Student: How can an antibody grip a surface where acidic side chains lie beside oily ones? The target is a bacterial VapC family toxin from a type II toxin-antitoxin system: MRLLLDTHVALWAIADSKRLSKAARSMMTEADEVYVSAASVWEVAIKRTLGKIDLDAQTFASAVRDSGFMSLAISDKHAAGVQALPLHHADPFDRLLAAQAIAEPLRLLTADPQLEPYSELVVRV

The starting Fv, numbered sequentially along each chain, is: VH: EVQLVESGGGLVQPGGSLRLSCAASGFTGIFYRIHWVRQAPGKGLEWVGLIKTDSGSTIYDPKFQDRATISADNSKNTAYLQMNSLRAEDTAVYYCARAPFKRVLYWGQGTLVTVSS VL: DIQMTQSPSSLSASVGDRVTITCRASRDINDKLNWYQQKPGKAPKVLIYYANNLFEGVPSRFSGSGSGTDYTLTISSLQPEDFATYYCLQSYDYPYTFGQGTKVEIK

Predicted structure:
């Protein structure tokens, strides 16, 4: 089982937040590979610039590596794949994560119900 | 810096027991497993088993399952290996290894157990 | 249990040589093959995880390749510090099993 975390799930996992559900914890513990995308690092950088998060993006990237997650780069296939997605939601980061999950394939873990319609690979946790 | 330190080795008589400790420091991840691996003198590496530290769930090589118990105390960042009914063939250096998720990446320095009368 | 067979059991090589060590699994292990280096009296150190992922801080002269049942560790230009015993480990199915080791000695 190969997983991709959305940005919030990744942040909660690094922080050991109680917001990280028991289902998410169980899936991550039993997975062979758990990925965090460069798209999530980029999202943290944008939110930092806008004052919406107090976390430095390079610190986040380091914590991802130190926690044993695998980094997932963004490829042309990932980026181009976004154009085939239905317009359920406008968030460009979430759409790119969905495209990456479909292309690899990976199961995308999210707490956001708006991502579920993109693919059967999206797992709400 | 990350460290794993085994302790509790030494001389034991046949039929006796061992209880080894594996103390971890400097690690930041919360999803990991502790493996026990041993190496008899002049021989290769042999996997004993693991504990999933979040659930306490354990898995053993069947040849040890009847006499080995792996446990953990998360408040002390320490895992333990208990083995009973020791024989001379159990003489080995015992290592603990830490696996962020399933990747066995970090090893302690080992502790020697000698089973001899 | 999945049996892991390393070849060769030992080899002698000179500094600068290209060294290749192979590991064969008794059945498909889906790239869950890991490589470790062990020097005498020391603990093993990870080199490669999941067939071809180089661990942080490991010199780029080390590389892993292979799939299915056949896996290879390559040292592109042997250095004095690379004389050691090398082990593969399959982490696909329980119990986890090691190869018997390959001792790399100075010629």
């Amino acid at each position: 089982m190969r997983l991709l975390l959305d940005t919030h799930v990744a942040l909660w996992a690094i922080a050991d937040s109680k917001r990280l559900s028991k289902a998410a914890r169980s899936m991550m513990t039993e997975a062979d590979e758990v990925y965090v995308s460069a798209a999530s690092v980029w999202e943290v950088a944008i939110k930092r610039t806008l004052g919406k998060i107090d976390l430095d993006a390079q610190t986040f990237a380091s914590a991802v590596r130190d926690s044993g997650f695998m980094s997932l780069a963004i490829s042309d296939k990932h980026a181009a794949g976004v154009q085939a997605l239905p317009l359920h939601h406008a968030d460009p980061f979430d759409r790119l994560l969905a495209a990456q999950a479909i292309a690899e394939p990976l199961r995308l873990l999210t707490a956001d119900p708006q991502l579920e319609p993109y693919s059967e690979l999206v797992v709400r946790v | 810096e990350v460290q794993l330190v085994e302790s509790g080795g030494g001389l034991v008589q046949p039929g006796g027991s061992l209880r080894l400790s594996c103390a971890a420091s400097g690690f930041t991840g919360i999803f990991y497993r502790i493996h026990w691996v041993r190496q008899a003198p002049g021989k290769g590496l042999e996997w004993v088993g693991l504990i999933k530290t979040d659930s306490g769930s354990t898995i053993y090589d069947p040849k040890f399952q009847d006499r080995a118990t792996i446990s953990a105390d998360n408040s002390k960042n320490t895992a333990y290996l208990q083995m009973n009914s020791l024989r001379a063939e159990d003489t080995a250096v015992y290592y603990c290894a830490r696996a962020p998720f399933k990747r066995v990446l970090y090893w302690g320095q080992g502790t020697l157990v000698t089973v001899s009368s | 249990d999945i049996q892991m067979t390393q070849s060769p059991s030992s080899l002698s090589a000179s500094v600068g040589d290209r060294v290749t060590i192979t590991c064969r699994a008794s059945r498909d292990i889906n790239d869950k093959l890991n490589w470790y280096q062990q020097k005498p009296g020391k603990a093993p150190k990870v080199l490669i995880y999941y067939a071809n992922n180089l661990f942080e801080g490991v010199p780029s002269r080390f590389s892993g390749s292979g799939s299915g049942t056949d896996y290879t560790l390559t040292i592109s230009s042997l250095q004095p510090e690379d004389f050691a015993t090398y082990y593969c480990l399959q982490s696909y199915d329980y119990p986890y099993t090691f190869g018997q080791g390959t001792k790399v000695e100075i010629k």

Tutor: It has to bury hydrocarbon while finding partners for charges. Structures and outcomes here are in silico predictions of a modelled interface, with nothing measured.

Student: What do heavy T53V in CDR-H2 and K102R in CDR-H3 do?

Tutor: Predicted binding is greatly reduced. Arginine keeps lysine's salt bridge to target Asp32 but loses its hydrogen bond to the Glu30 backbone, and heavy Arg33 stops pairing with that glutamate. Heavy position 53 makes no lasting contact either way, though it could still contribute.

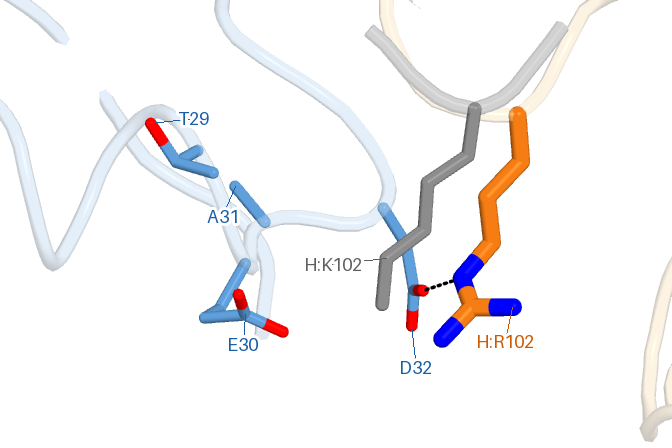
Heavy K102R beside target Thr29 to Asp32, with the old side chain gray, the new orange and the target blue. Throughout, dashed lines are the polar contacts of just the one model drawn; only those that persist from model to model count as bonds in the text.

Student: And light Y49M, in the framework?

Tutor: It underperforms badly in silico. The tyrosine only grazes target Met70, yet the mutant cannot be placed reliably. So slight a contact doesn't explain this.

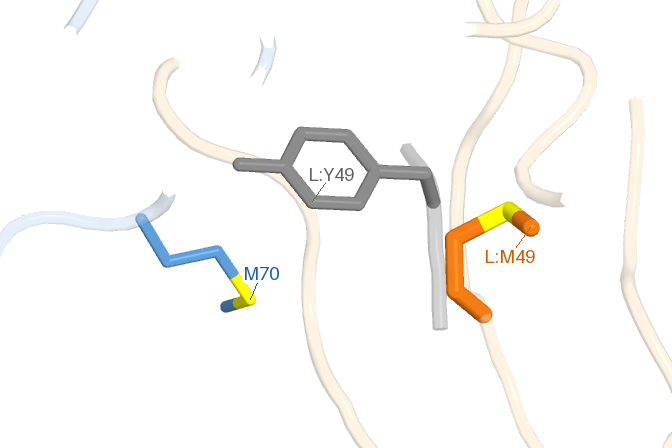
Light Y49M near target Met70.

Student: What about light Y49H with heavy F101L, in CDR-H3?

Tutor: The pair is predicted to weaken binding sharply. Heavy Phe101 lies against target Met28, Val34, Gly68 and Phe69, whereas the mutant has no dependable binding mode. Either substitution could be responsible.

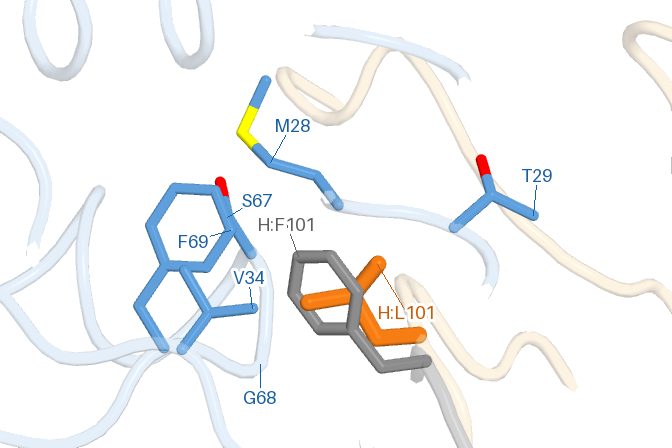
Heavy F101L among target Met28, Val34, Gly68 and Phe69.

Student: Heavy R33H in CDR-H1, plus light E56Y in CDR-L2?

Tutor: Predicted binding falls steeply. Histidine retains the hydrogen bond to target Thr29's backbone, and tyrosine rests against target Arg65, but the salt bridges to Glu30 and Arg65 vanish. Lost charge pairing is a plausible cause.

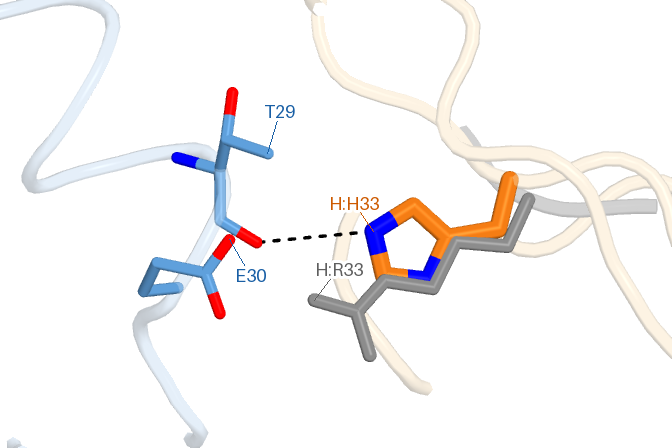
Heavy R33H beside target Thr29 and Glu30.

Student: How about heavy S57R in CDR-H2 and P100Y in CDR-H3?

Tutor: This mutant outperforms the start in silico and becomes the running best. Arginine forms a salt bridge with target Glu30 where serine had no steady partner, although heavy Arg33 gives up its own. Tyrosine settles against target Ser67 and Gly68, which proline only brushed, and hydrogen-bonds to the Asp66 backbone. This comparison cannot divide the credit.

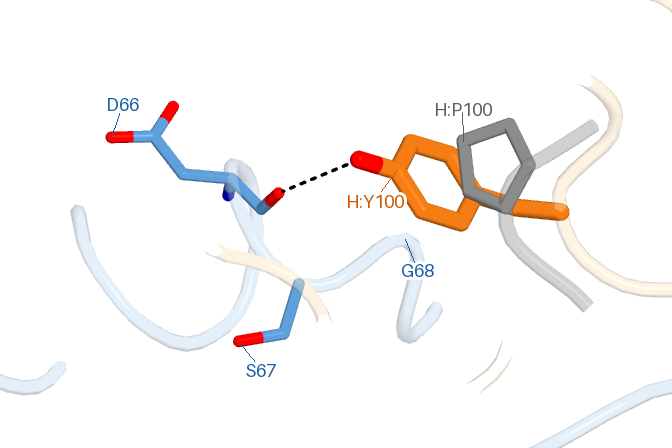
Heavy P100Y beside target Asp66, Ser67 and Gly68.

Student: What of heavy S55G in CDR-H2 with light N30D in CDR-L1?

Tutor: Predicted binding is improved, so both join the running best. Serine skimmed target Thr29 and Glu30, neither new residue makes a steady contact, and heavy Asp54 loses its hydrogen bond to Thr29. The contacts leave the gain unexplained; perhaps glycine eases the loop's turn.

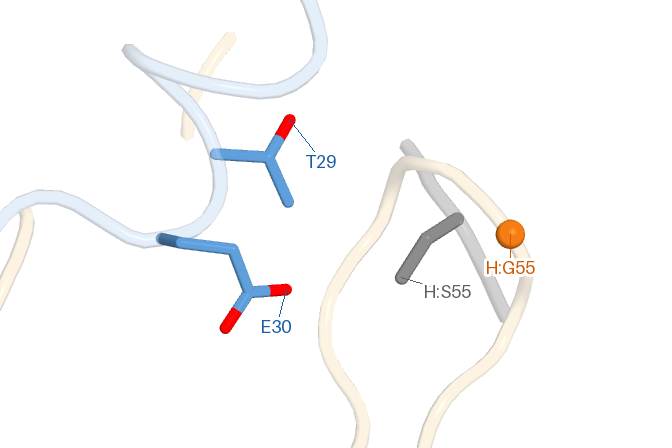
Heavy S55G near target Thr29 and Glu30.

Student: And heavy D54E, in CDR-H2, with F101V?

Tutor: Together they severely underperform the running best in silico. Aspartate touched target Thr29, and phenylalanine covered target Ala31, Asp32, Val34 and Phe69. No trustworthy arrangement emerges for the mutant.

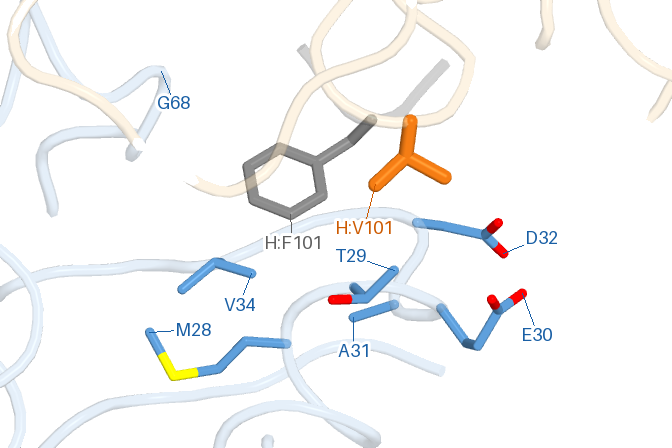
Heavy F101V near target Ala31, Asp32 and Val34.

Student: Suppose heavy D54E comes with T28N, in CDR-H1?

Tutor: Predicted binding is essentially unchanged, and neither is kept. Glutamate stays against target Thr29 and adds a salt bridge to Arg25, while asparagine meets target Asp66 more fully than threonine. Extra contacts need not help. Since D54E seems tolerable here, F101V is the likelier cause of the previous loss.

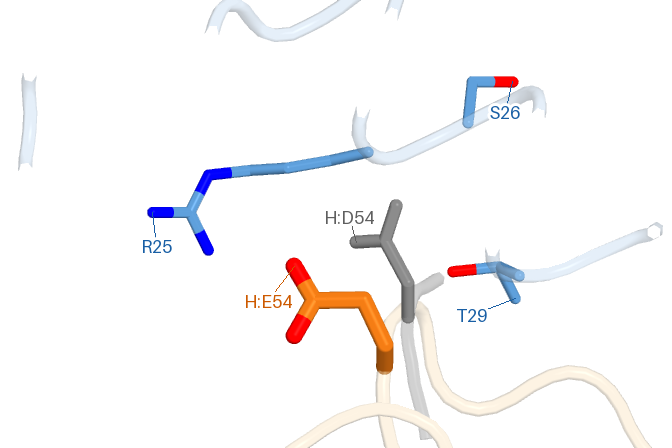
Heavy D54E beside target Arg25, Ser26 and Thr29.

Student: What happens with heavy F31Y, in CDR-H1, and Y100L?

Tutor: They are predicted to weaken binding greatly. Tyrosine keeps target Met28 and Phe69 but exchanges Leu20 and Arg25 for Ala13. Leucine holds target Gly68 and lets go of Ser67. Heavy Phe101 also loses some packing.

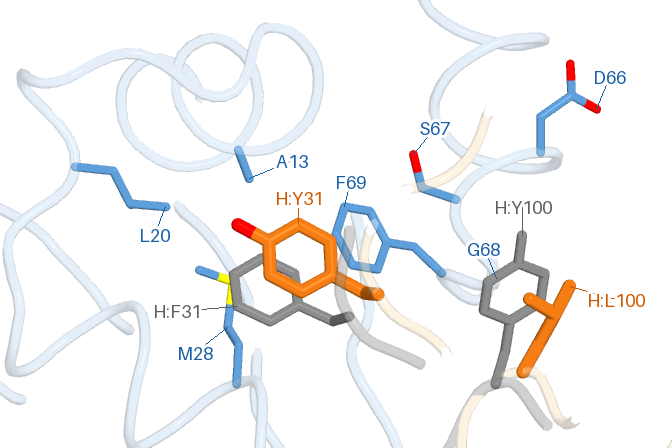
Heavy F31Y and Y100L with target Ala13, Leu20, Met28 and Asp66 to Phe69.

Student: And heavy Y100L alone?

Tutor: Predicted binding again drops far, so the previous loss needn't involve F31Y. Besides the Ser67 contact, heavy Phe31 loses target Leu20, and heavy Arg33 its hydrogen bond to target Ala31's backbone. Branched leucine may unsettle the neighbouring loops.

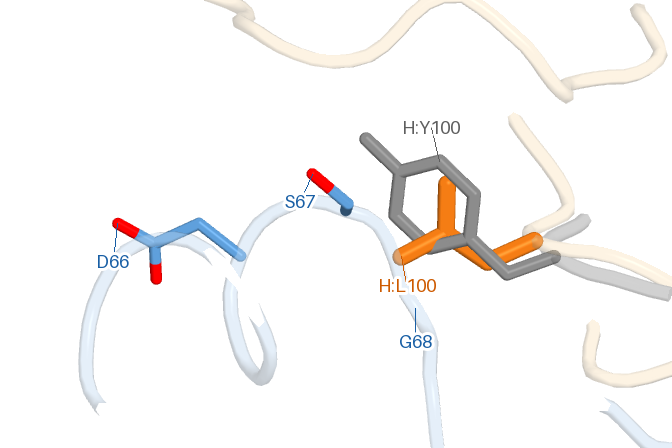
Heavy Y100L beside target Asp66, Ser67 and Gly68.

Student: Heavy Y100W with F101I?

Tutor: That mutant underperforms by a wide margin in silico. The original rings lay against the target's Ser67 and Val34 patches; their replacements yield no credible complex. Tryptophan's bulk may matter, but every mutant lacking heavy Phe101 fares this way, albeit always with a second substitution.

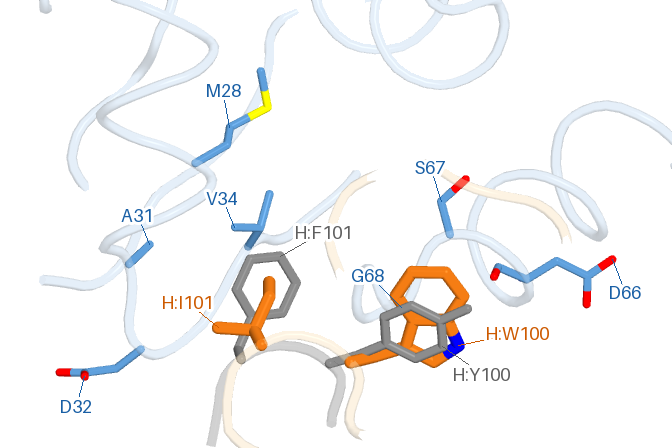
Heavy F101I and Y100W near target Met28, Val34, Ser67 and Gly68.

Student: What about heavy G29K in CDR-H1 and light Y50F in CDR-L2?

Tutor: Predicted binding is reduced. Phenylalanine still lies on target Glu33 and Met70 but lacks the hydroxyl to bond with the Asp32 backbone. Lysine finds no stable partner where glycine grazed target Asp66 and Ser67. Losing either the hydroxyl or glycine's flexibility could account for it.

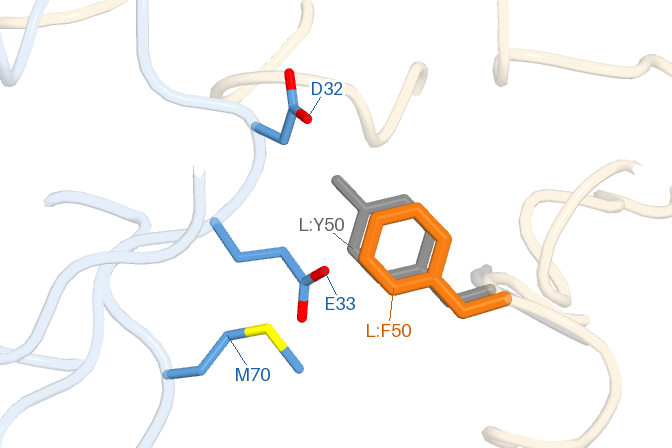
Light Y50F beside target Asp32, Glu33 and Met70.

Student: How does heavy F31V fare?

Tutor: It is predicted to weaken binding. Valine touches target Met28 and Thr29 but misses Leu20, Arg25 and Phe69, which the ring reached. It is probably too short for this largely oily patch.

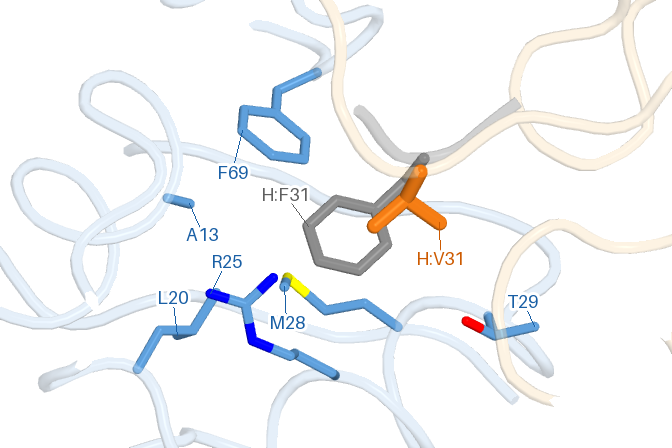
Heavy F31V among target Leu20, Arg25, Met28, Thr29 and Phe69.

Student: And heavy Y100P, restoring proline?

Tutor: Predicted binding is about level, and tyrosine stays. Proline hardly reaches target Ser67 and Gly68, but heavy Arg33 and Lys102 regain their bonds to target Glu30, perhaps compensating. This suggests that S57R drove the earlier gain, and that leucine's trouble goes beyond lost packing.

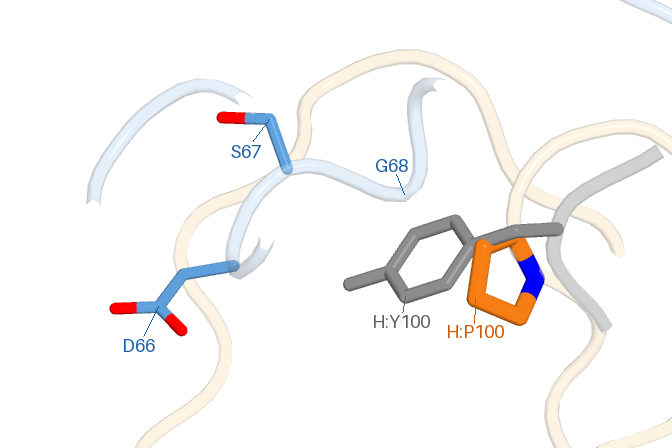
Heavy Y100P beside target Asp66, Ser67 and Gly68.

Student: What does heavy D54P do?

Tutor: It outperforms the running best in silico and is kept. Proline rests on target Thr29 as aspartate did. Heavy Phe31, Arg57 and Phe101 gain packing against target Thr29, Glu30 and Glu33 respectively, though light Lys32 loses its salt bridge to Glu33. Proline may steady the loop, and unlike glutamate it removes a negative charge near target Glu30.

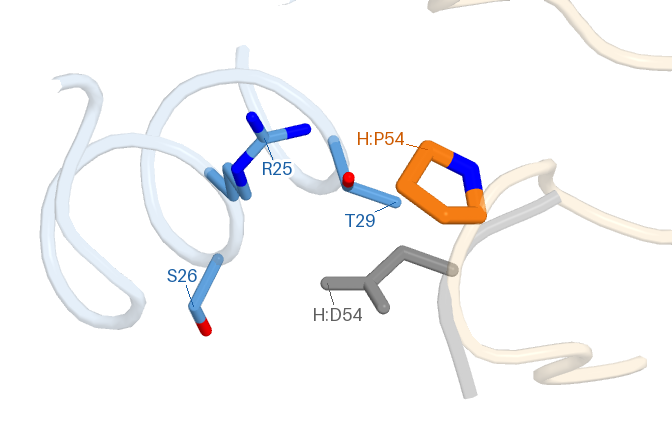
Heavy D54P beside target Arg25, Ser26 and Thr29.

Student: Which design is best overall?

Tutor: The one carrying heavy D54P, S55G, S57R and P100Y with light N30D, whose predicted binding is greatly improved over the start: VH: EVQLVESGGGLVQPGGSLRLSCAASGFTGIFYRIHWVRQAPGKGLEWVGLIKTPGGRTIYDPKFQDRATISADNSKNTAYLQMNSLRAEDTAVYYCARAYFKRVLYWGQGTLVTVSS VL: DIQMTQSPSSLSASVGDRVTITCRASRDIDDKLNWYQQKPGKAPKVLIYYANNLFEGVPSRFSGSGSGTDYTLTISSLQPEDFATYYCLQSYDYPYTFGQGTKVEIK

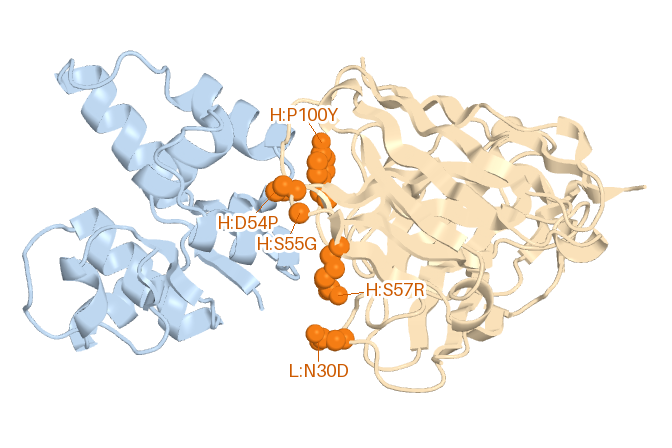
The final complex, target pale blue and binder pale orange, with side chains that differ from the start as orange spheres.

Student: So what does this target want from a binder?

Tutor: The predictions favor positive charges along its acidic stretch: heavy Lys52 and Arg57 for target Glu30, heavy Lys102 for Asp32, and heavy Arg103 for Glu33. Beside these, they favor phenylalanine at heavy 31 and 101, covering target Leu20, Met28, Val34 and Phe69, and tyrosine at light 49 and 50, by target Met70 and Glu33. Proline suits heavy 54, and either tyrosine or proline suits heavy 100.

They argue against valine at heavy 31, leucine at heavy 100 and methionine at light 49. Less certainly, because the substitutions come paired, they discourage aliphatic residues at heavy 101, arginine at heavy 102, neutralizing heavy Arg33 and light Glu56, and removing light Tyr50's hydroxyl.